Nanobody variants against an HTH hxlR-type domain-containing protein

Target, an HTH hxlR-type domain-containing protein: MNVNTQLKNFPIDNVIQLIRKKWVVQIINDLFFGKTRFHEFKEDKPKLSNRVLSSCLKEMEDNGLIKRIVDKYDKKNVRYYLTEKGRSLNKIIYEMAIFSVDSEDYTDQTKDELKTVFKERLL

Starting nanobody binder, numbered sequentially rather than by an antibody scheme: QLQLVESGGGLVQAGGSMRLSCAASGTSYIPSMGWHRQAPGKQRELVAKIVGSTTYYDDSVKGRFTISRDNTKNTVYLQMNSLKVEDTAVYYCAAATLSNVDLLYWGQGTQVTVSS

This is the structural model for those sequences.
Amino acid sequence: MNVNTQLKNFPIDNVIQLIRKKWVVQIINDLFFGKTRFHEFKEDKPKLSNRVLSSCLKEMEDNGLIKRIVDKYDKKNVRYYLTEKGRSLNKIIYEMAIFSVDSEDYTDQTKDELKTVFKERLL
Amino acid sequence: QLQLVESGGGLVQAGGSMRLSCAASGTSYIPSMGWHRQAPGKQRELVAKIVGSTTYYDDSVKGRFTISRDNTKNTVYLQMNSLKVEDTAVYYCAAATLSNVDLLYWGQGTQVTVSS
Repeated sequence: MNVNTQLKNFPIDNVIQLIRKKWVVQIINDLFFGKTRFHEFKEDKPKLSNRVLSSCLKEMEDNGLIKRIVDKYDKKNVRYYLTEKGRSLNKIIYEMAIFSVDSEDYTDQTKDELKTVFKERLL
Repeated sequence: QLQLVESGGGLVQAGGSMRLSCAASGTSYIPSMGWHRQAPGKQRELVAKIVGSTTYYDDSVKGRFTISRDNTKNTVYLQMNSLKVEDTAVYYCAAATLSNVDLLYWGQGTQVTVSS
């Protein structure tokens, strides 16, 4: 038995490394909600610069969470999609959203409406 | 910025039908879209809305009005059948985004007038 293999982080730490950067979770959520274009990720994030977004997307691609697809005939037509690995985060994103909704001082109706939206998109 | 453009209003006889449309631009996903109306001297009131794929209707229009949306175009429609004089109002398209669900964005409104 080979006991000299380099030790990896504890399993939950591996997930933390994938999602700990501020914008990664928001971009994964955007991808579940159908956004695929660079400018779409910025639409509701006024503090997200082009430089930071580019860095985030590259890191997510390097970690195997997304794939970058360039149109064969139009090199400016770039889209981003979740990989199978990226899509497997759906329940994590969902529970983060539910926790946030329940923590806010919304009416019961608003909470139900938000949960409906997240359930439909993530589950 | 999110912009809403209504179309389809006008004059119709009681018992008739009319279809309103509202196109949204400036964002790729809008979780909640719908219609409110304001009759002269009254407060603006919810008529119908879609949240995700779930529809909601005011009791006064249930069974007569149908809200629908085309998710590929960010467009919401209100099919109004069996119109009554009391349906006369300015109809406003409304939408909310995920970033601020308590803030409604409004169109400019379209007049619907139902004559007896």

However plausible they look, all structures and binding effects here are computed, not measured.

Q: Assume Y29->I is introduced in the binder's CDR1, where the tyrosine rests against target F33 and R121. Is binding predicted to drop?

A: No, it is predicted to rise, and this variant becomes the parent sequence for the next step. I29 keeps target F33 and trades R121 for K35. Binder T27 adds contact with target E40 and a backbone hydrogen bond to E43, while binder L98 moves from target F33 to F118. The gain may come from this wider resettling.

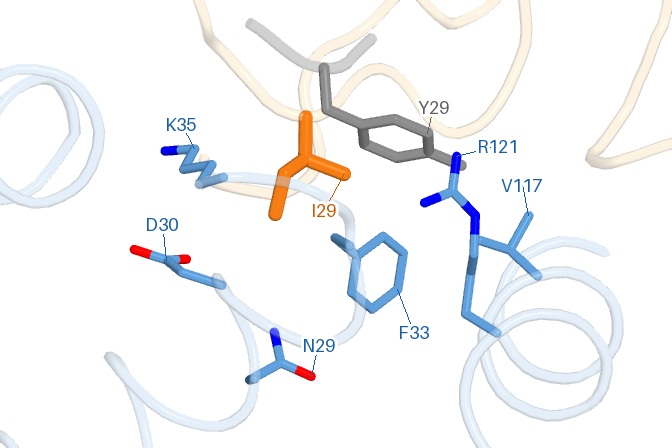
Y29->I near target F33, K35 and R121, with the old side chain gray, the new one orange and target residues blue. In every panel, a dashed line is a polar contact in that particular model; the discussion ignores those that don't recur across predictions.

Q: May I ask whether D102->E, at a CDR3 position that only grazes target Y106, is bad news for binding?

A: It is predicted to be neither good nor bad, so the parent sequence stays. The longer glutamate lies against target Y106, but that contact apparently adds little.

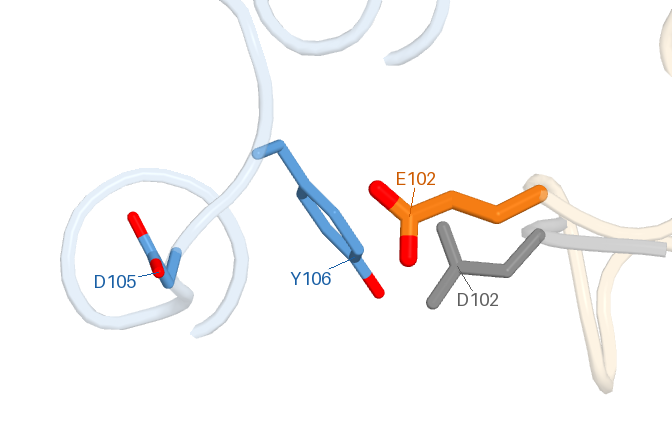
D102->E beside target D105 and Y106.

Q: How do I29->Y, P31->L, T54->N and D102->E together alter the interaction? In CDR1, I29 touches target F33 and K35, and binder P31 touches target V117. T54 in CDR2 brushes target T116 and E120, as binder D102 does target Y106.

A: The predicted interaction is enhanced, and all four mutations enter the parent sequence. L31 meets target E113 and L114, and binder Y29 adds a hydrogen bond to target D30. Binder L98 regains target F33, though binder T27 loses its hydrogen bonds to target E43. The new N54 and E102 make little or no contact. Better nonpolar packing by leucine is a plausible reason, but its share cannot be separated.

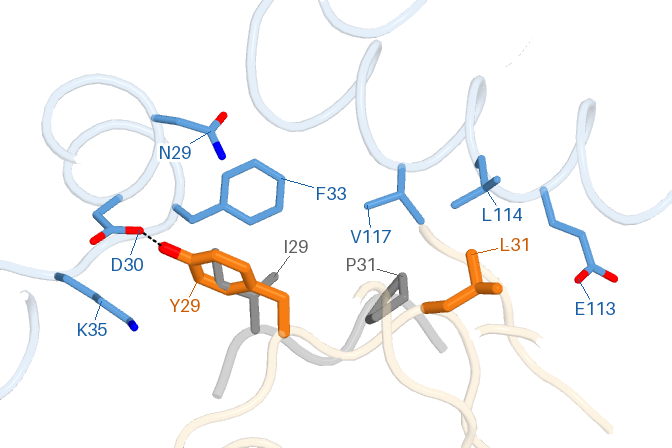
I29->Y and P31->L among target D30, F33, K35, E113, L114 and V117.

Q: Assume L31->V and G52->Q are introduced. The leucine contacts target E113 and L114, and the CDR2 glycine skims target V117 and E120. Is binding predicted to drop?

A: Yes, it is predicted to drop, and neither is kept. Q52 reaches target T116 and V117 and hydrogen-bonds to E120, but binder V31 loses target E113, and binder Y29 loses target D30 and K35. Valine may be too short, or a side chain at 52 may nudge the binder out of place.

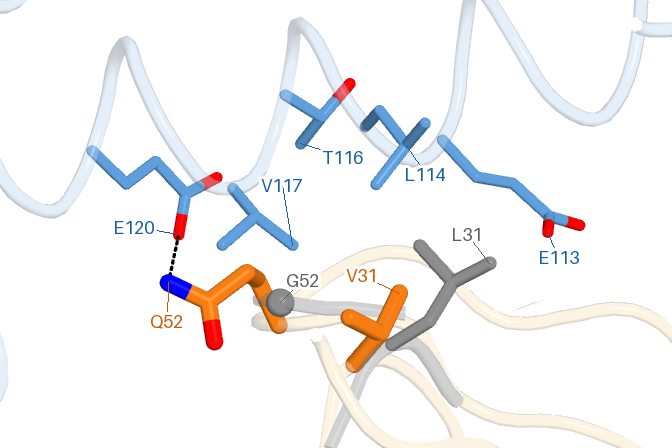
G52->Q and L31->V with target E113, L114, T116, V117 and E120.

Q: Would Y29->Q, L31->H, V51->A and N54->G be bad news for binding? On the target, the tyrosine contacts D30, F33 and K35, the leucine E113 and L114, the CDR2 valine E113, and the asparagine, faintly, T116.

A: Yes, they are predicted to be very bad news and are discarded. The binder cannot be placed reliably, so no new contacts can be described. Losing nonpolar packing at both 31 and 51 may contribute.

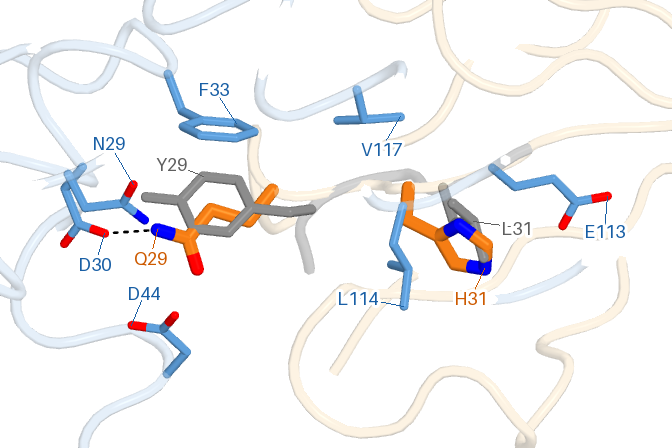
Y29->Q and L31->H near target D30, F33, E113 and L114.

Q: How do Y29->F, N54->K, N100->Y and E102->L alter the interaction? The tyrosine hydrogen-bonds to target D30 beside F33 and K35, binder N54 grazes target T116, and the two CDR3 residues have no lasting contact.

A: The predicted interaction is greatly diminished, and the parent sequence stands. F29 touches target F33, K54 target T116, and L102 target Y106. Binder Y100 hydrogen-bonds to target Q26 and meets D44 and K45. However, the binder shifts, and its V101 loses target Y106, T110 and L114. The new contacts seem a poor exchange for that patch.

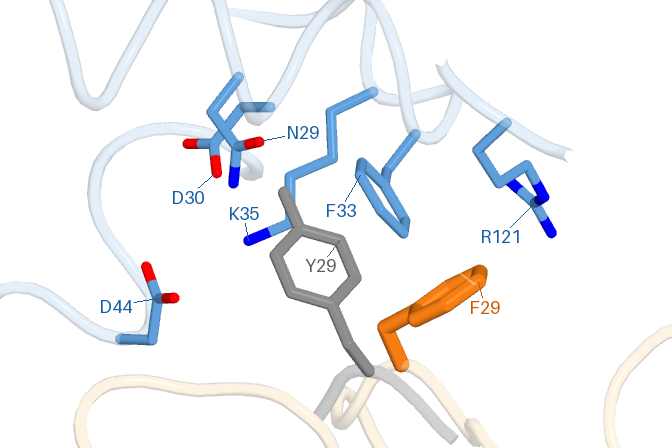
Y29->F with target D30, F33, K35, D44 and R121.

Q: Suppose T27->N is introduced in CDR1, where the threonine leans on target E43. Is binding predicted to drop?

A: No, it is predicted to stay level, and T27 remains. Asparagine adds a hydrogen bond to target E43, which may do little more than replace bonds to water.

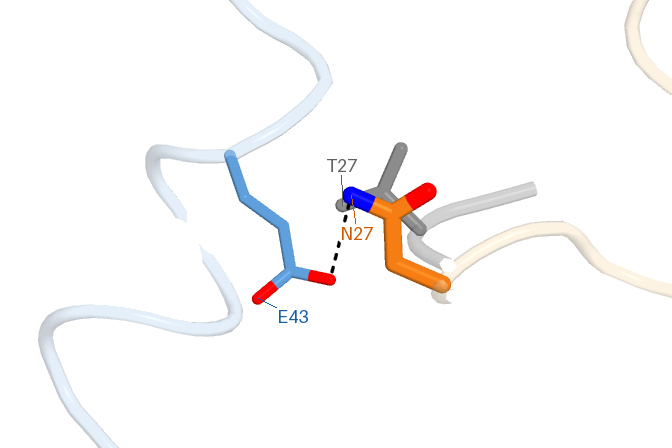
T27->N beside target E43.

Q: May I ask whether K49->Q and S53->R in CDR2 are bad news? The lysine forms a salt bridge with target E113, and the serine makes backbone and side-chain hydrogen bonds to target E120.

A: Yes, predicted binding is far worse, and the pair is dropped. No dependable bound arrangement emerges. Glutamine cannot form the salt bridge, and arginine, despite its complementary charge, may not fit where serine does. Either or both could be responsible.

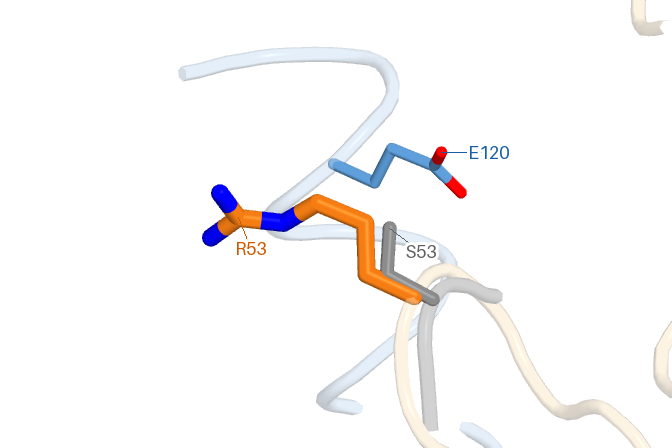
S53->R beside target E120.

Q: What do S53->Y, N54->Q, L98->I and V101->W do to the interaction? The serine hydrogen-bonds to target E120, and the asparagine brushes target T116. In CDR3, the leucine sits against target F33 and F118, and the valine against target Y106, T110 and L114.

A: The modelled interaction is sharply diminished, so none is carried forward. Y53 touches target E120 without the hydrogen bonds, and binder W101 loses target T110. The isoleucine keeps the leucine's partners, and the glutamine meets target T116. The lost bonds and the bulk of tryptophan are the likeliest causes.

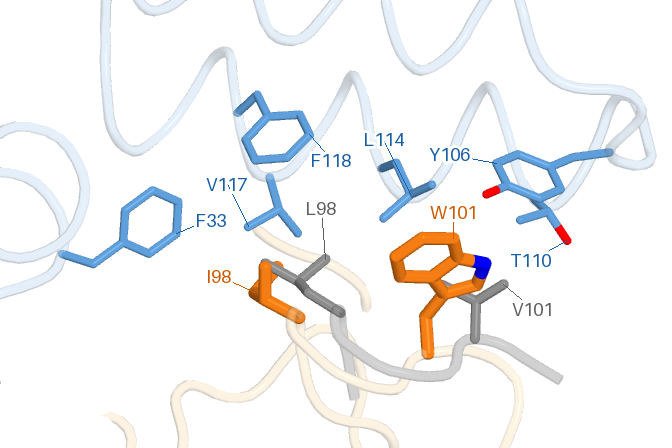
L98->I and V101->W among target F33, Y106, T110, L114 and F118.

Q: Assume Y29->R replaces the tyrosine that contacts target D30, F33 and K35. Is binding predicted to drop?

A: No, it is predicted to hold about level, and the parent sequence is unchanged. R29 keeps target F33 and forms a salt bridge with D30, while binder S99 gains a hydrogen bond to target D44. Repulsion between the arginine and nearby target K35 may cancel these gains.

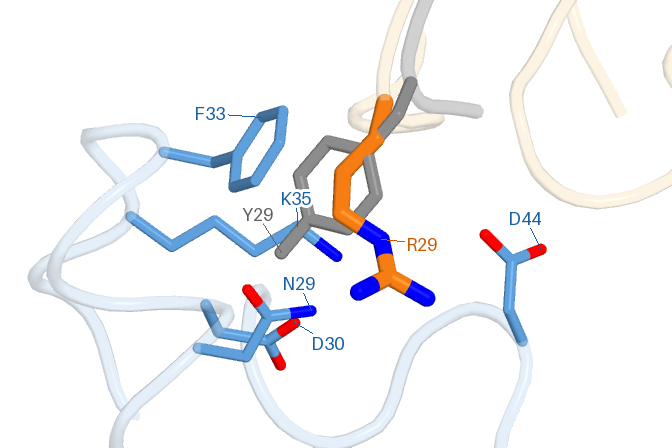
Y29->R near target D30, F33, K35 and D44.

Q: Is V101->H bad news for binding, given that the valine lies against target Y106, T110 and L114?

A: Yes, it is predicted to be bad news and is not kept. Histidine touches the same residues, so the contacts alone do not explain the decline. Its polar ring may suit this largely nonpolar patch less well.

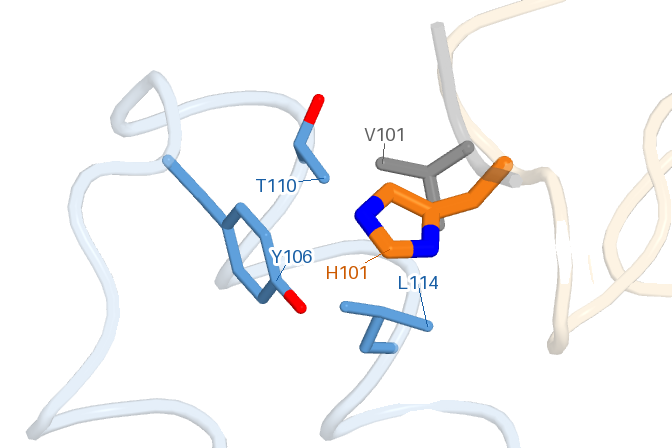
V101->H with target Y106, T110 and L114.

Q: How does L98->K, at the leucine touching target F33 and F118, alter the interaction?

A: The predicted interaction is greatly diminished, and leucine stays. The binder's placement becomes uncertain, probably because a charged amine is costly to bury beside these phenylalanines.

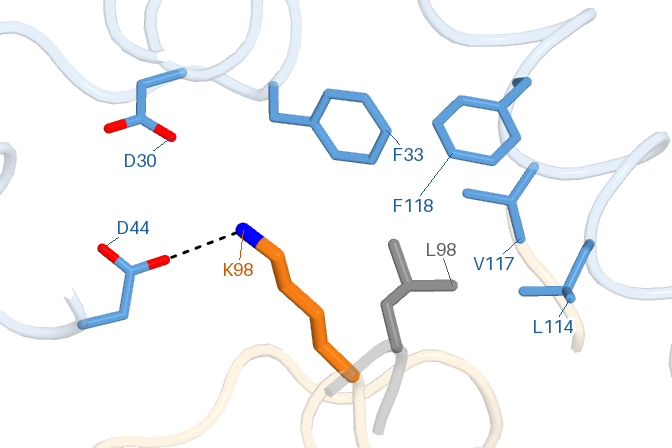
L98->K near target F33, L114, V117 and F118.

Q: Assume G26->A, Y29->G, L31->E and V51->W are introduced. The CDR1 glycine has no stable contact. On the target, the tyrosine meets D30, F33 and K35, the leucine E113 and L114, and the valine E113. Is binding predicted to drop?

A: Yes, it is predicted to drop steeply, and all four are set aside. Without a trustworthy complex the cause is uncertain, but glutamate could repel target E113, and tryptophan could crowd the same spot.

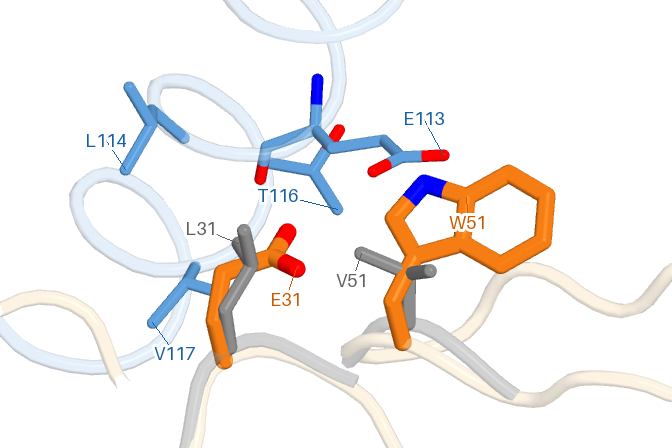
V51->W and L31->E, laid onto the parent sequence's pose, with target E113, L114, T116 and V117.

Q: May I ask whether Y29->F on its own is bad news? The tyrosine hydrogen-bonds to target D30 and rests on F33 and K35.

A: No, the prediction is neither good nor bad, and the parent sequence stays. Phenylalanine keeps target F33 and K35 but loses D30, and binder L98 slips off target F118. The tyrosine's hydrogen bond appears dispensable.

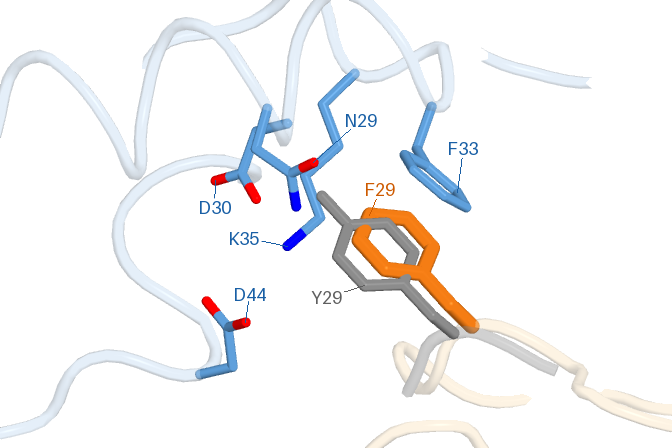
Y29->F beside target D30, F33 and K35.

Q: How do G52->H and L98->Y alter the interaction? The glycine just reaches target V117 and E120, while the leucine contacts target F33 and F118.

A: The computed interaction is much diminished, and neither is retained. The binder finds no convincing position. Both mutations add rings, which may need more room than these sites offer.

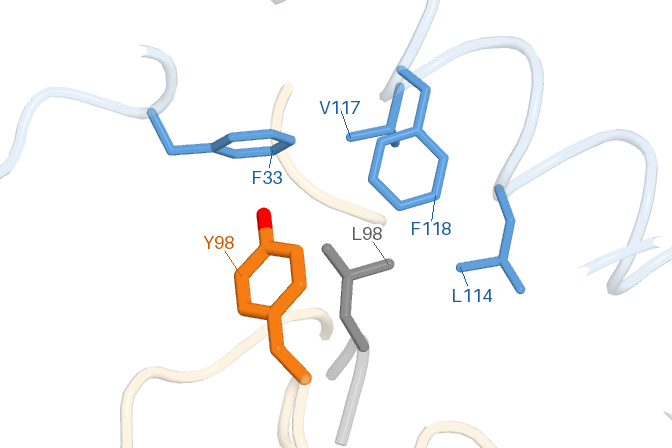
L98->Y with target F33, L114, V117 and F118.

Q: Suppose G52->M and S53->Q are introduced, where the glycine skims target V117 and E120 and the serine hydrogen-bonds to that glutamate. Is binding predicted to drop?

A: Yes, it is predicted to drop, so the parent sequence stands. M52 spreads over target T116, V117 and E120, but binder Q53 holds no lasting contact, and binder L98 loses target F118. The added packing apparently cannot replace serine's hydrogen bonds.

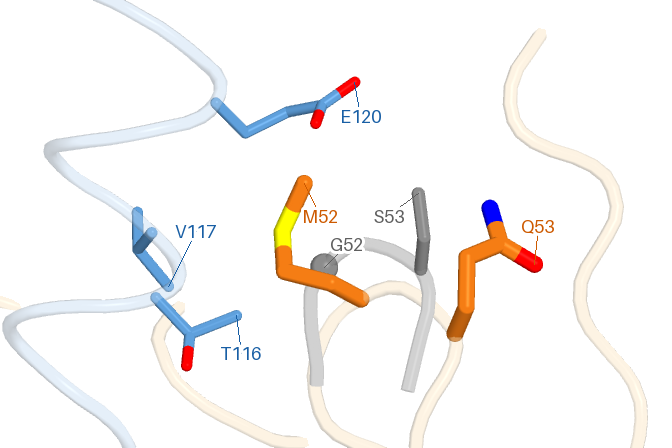
G52->M and S53->Q near target T116, V117 and E120.

Q: Would Y29->S and V101->P be bad news for binding? The tyrosine contacts target D30, F33 and K35, and the valine target Y106, T110 and L114.

A: No, they are predicted to be good news, and both join the parent sequence. P101 keeps the valine's partners, while S29 keeps only target F33. Binder T27 gains a backbone hydrogen bond to target E43, binder L31 reaches target V117, and binder E102 meets target Y106. Proline may stiffen CDR3 in a useful shape, and serine may let CDR1 settle closer, but neither is tested alone.

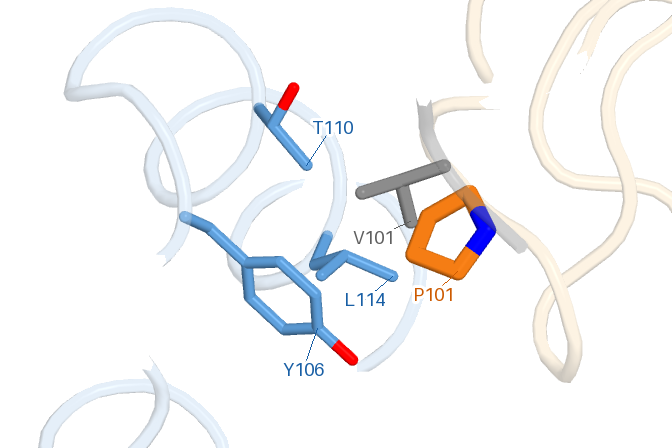
V101->P among target Y106, T110 and L114.

Q: How do S53->N and L98->V alter the interaction? The serine hydrogen-bonds to target E120, and the leucine lies against target F33 and F118.

A: They leave the predicted interaction essentially unaltered and are not adopted. N53 keeps the backbone hydrogen bond to target E120, and binder V98 touches both phenylalanines plus target L114. Both mutations seem to preserve the chemistry these sites need.

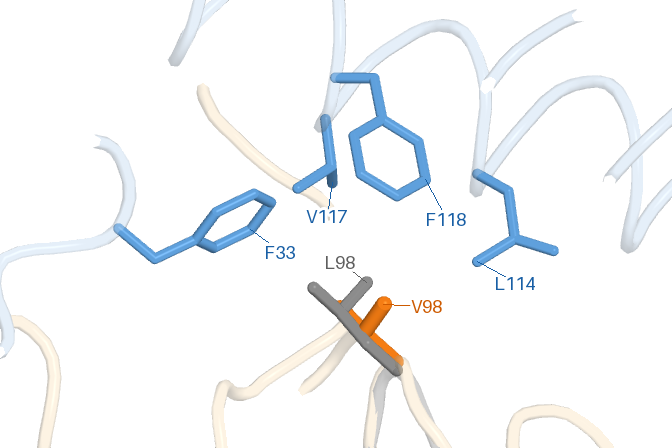
L98->V with target F33, L114, V117 and F118.

Q: Assume L98->Q replaces that same leucine against target F33 and F118. Is binding predicted to drop?

A: Yes, it is predicted to drop, and leucine is retained. Glutamine touches target F33, L114 and F118, just as valine does, which suggests that its polar amide is the problem on this hydrophobic surface.

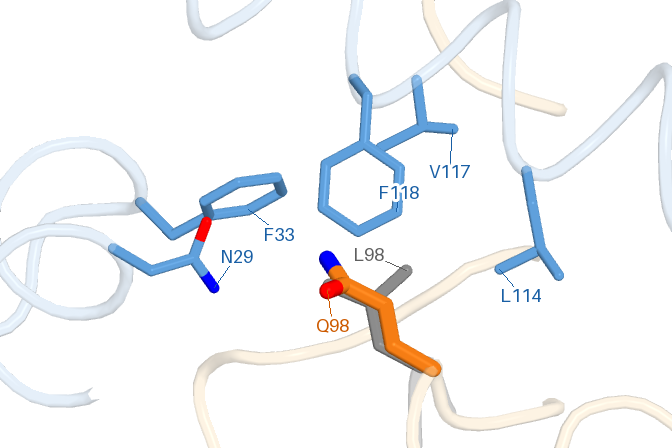
L98->Q near target N29, F33, L114, V117 and F118.

The best design overall carries Y29->S, P31->L, T54->N, V101->P and D102->E: QLQLVESGGGLVQAGGSMRLSCAASGTSSILSMGWHRQAPGKQRELVAKIVGSNTYYDDSVKGRFTISRDNTKNTVYLQMNSLKVEDTAVYYCAAATLSNPELLYWGQGTQVTVSS

It is predicted to bind far better than the start, with moderate confidence in the modelled interface.

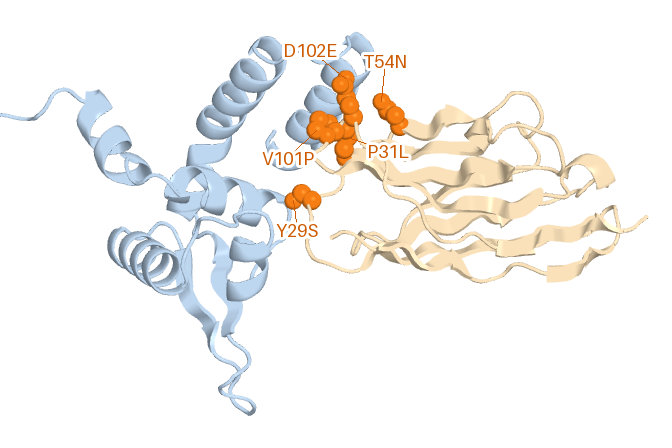
The whole final complex, with the target pale blue, the binder pale orange and the side chains that differ from the start as orange spheres.

Against this target, the predictions favor a nonpolar center built from side chains of modest size. Binder position 98 suits leucine, or apparently valine, against target F33 and F118. Position 101 suits proline or valine against target Y106, T110 and L114. Binder L31 covers target E113, L114 and V117, with binder V51 alongside.

Around that center, they favor keeping binder K49 paired with target E113, glycine at 52, and a small polar residue at 53 that hydrogen-bonds to target E120, although these positions are only changed in combinations. In the final model, binder T27 and S28 hydrogen-bond to target E43, and binder E102 to target T107 and T110. Position 29, beside target F33, accepts quite varied side chains.

The predictions disfavor lysine or glutamine at 98 and histidine at 101. Less certainly, since the evidence comes from grouped mutations, they disfavor polar or acidic residues at 31, bulk at 51 through 53, large aromatic rings at 98, 100 or 101, and new contacts gained at the expense of the central ones.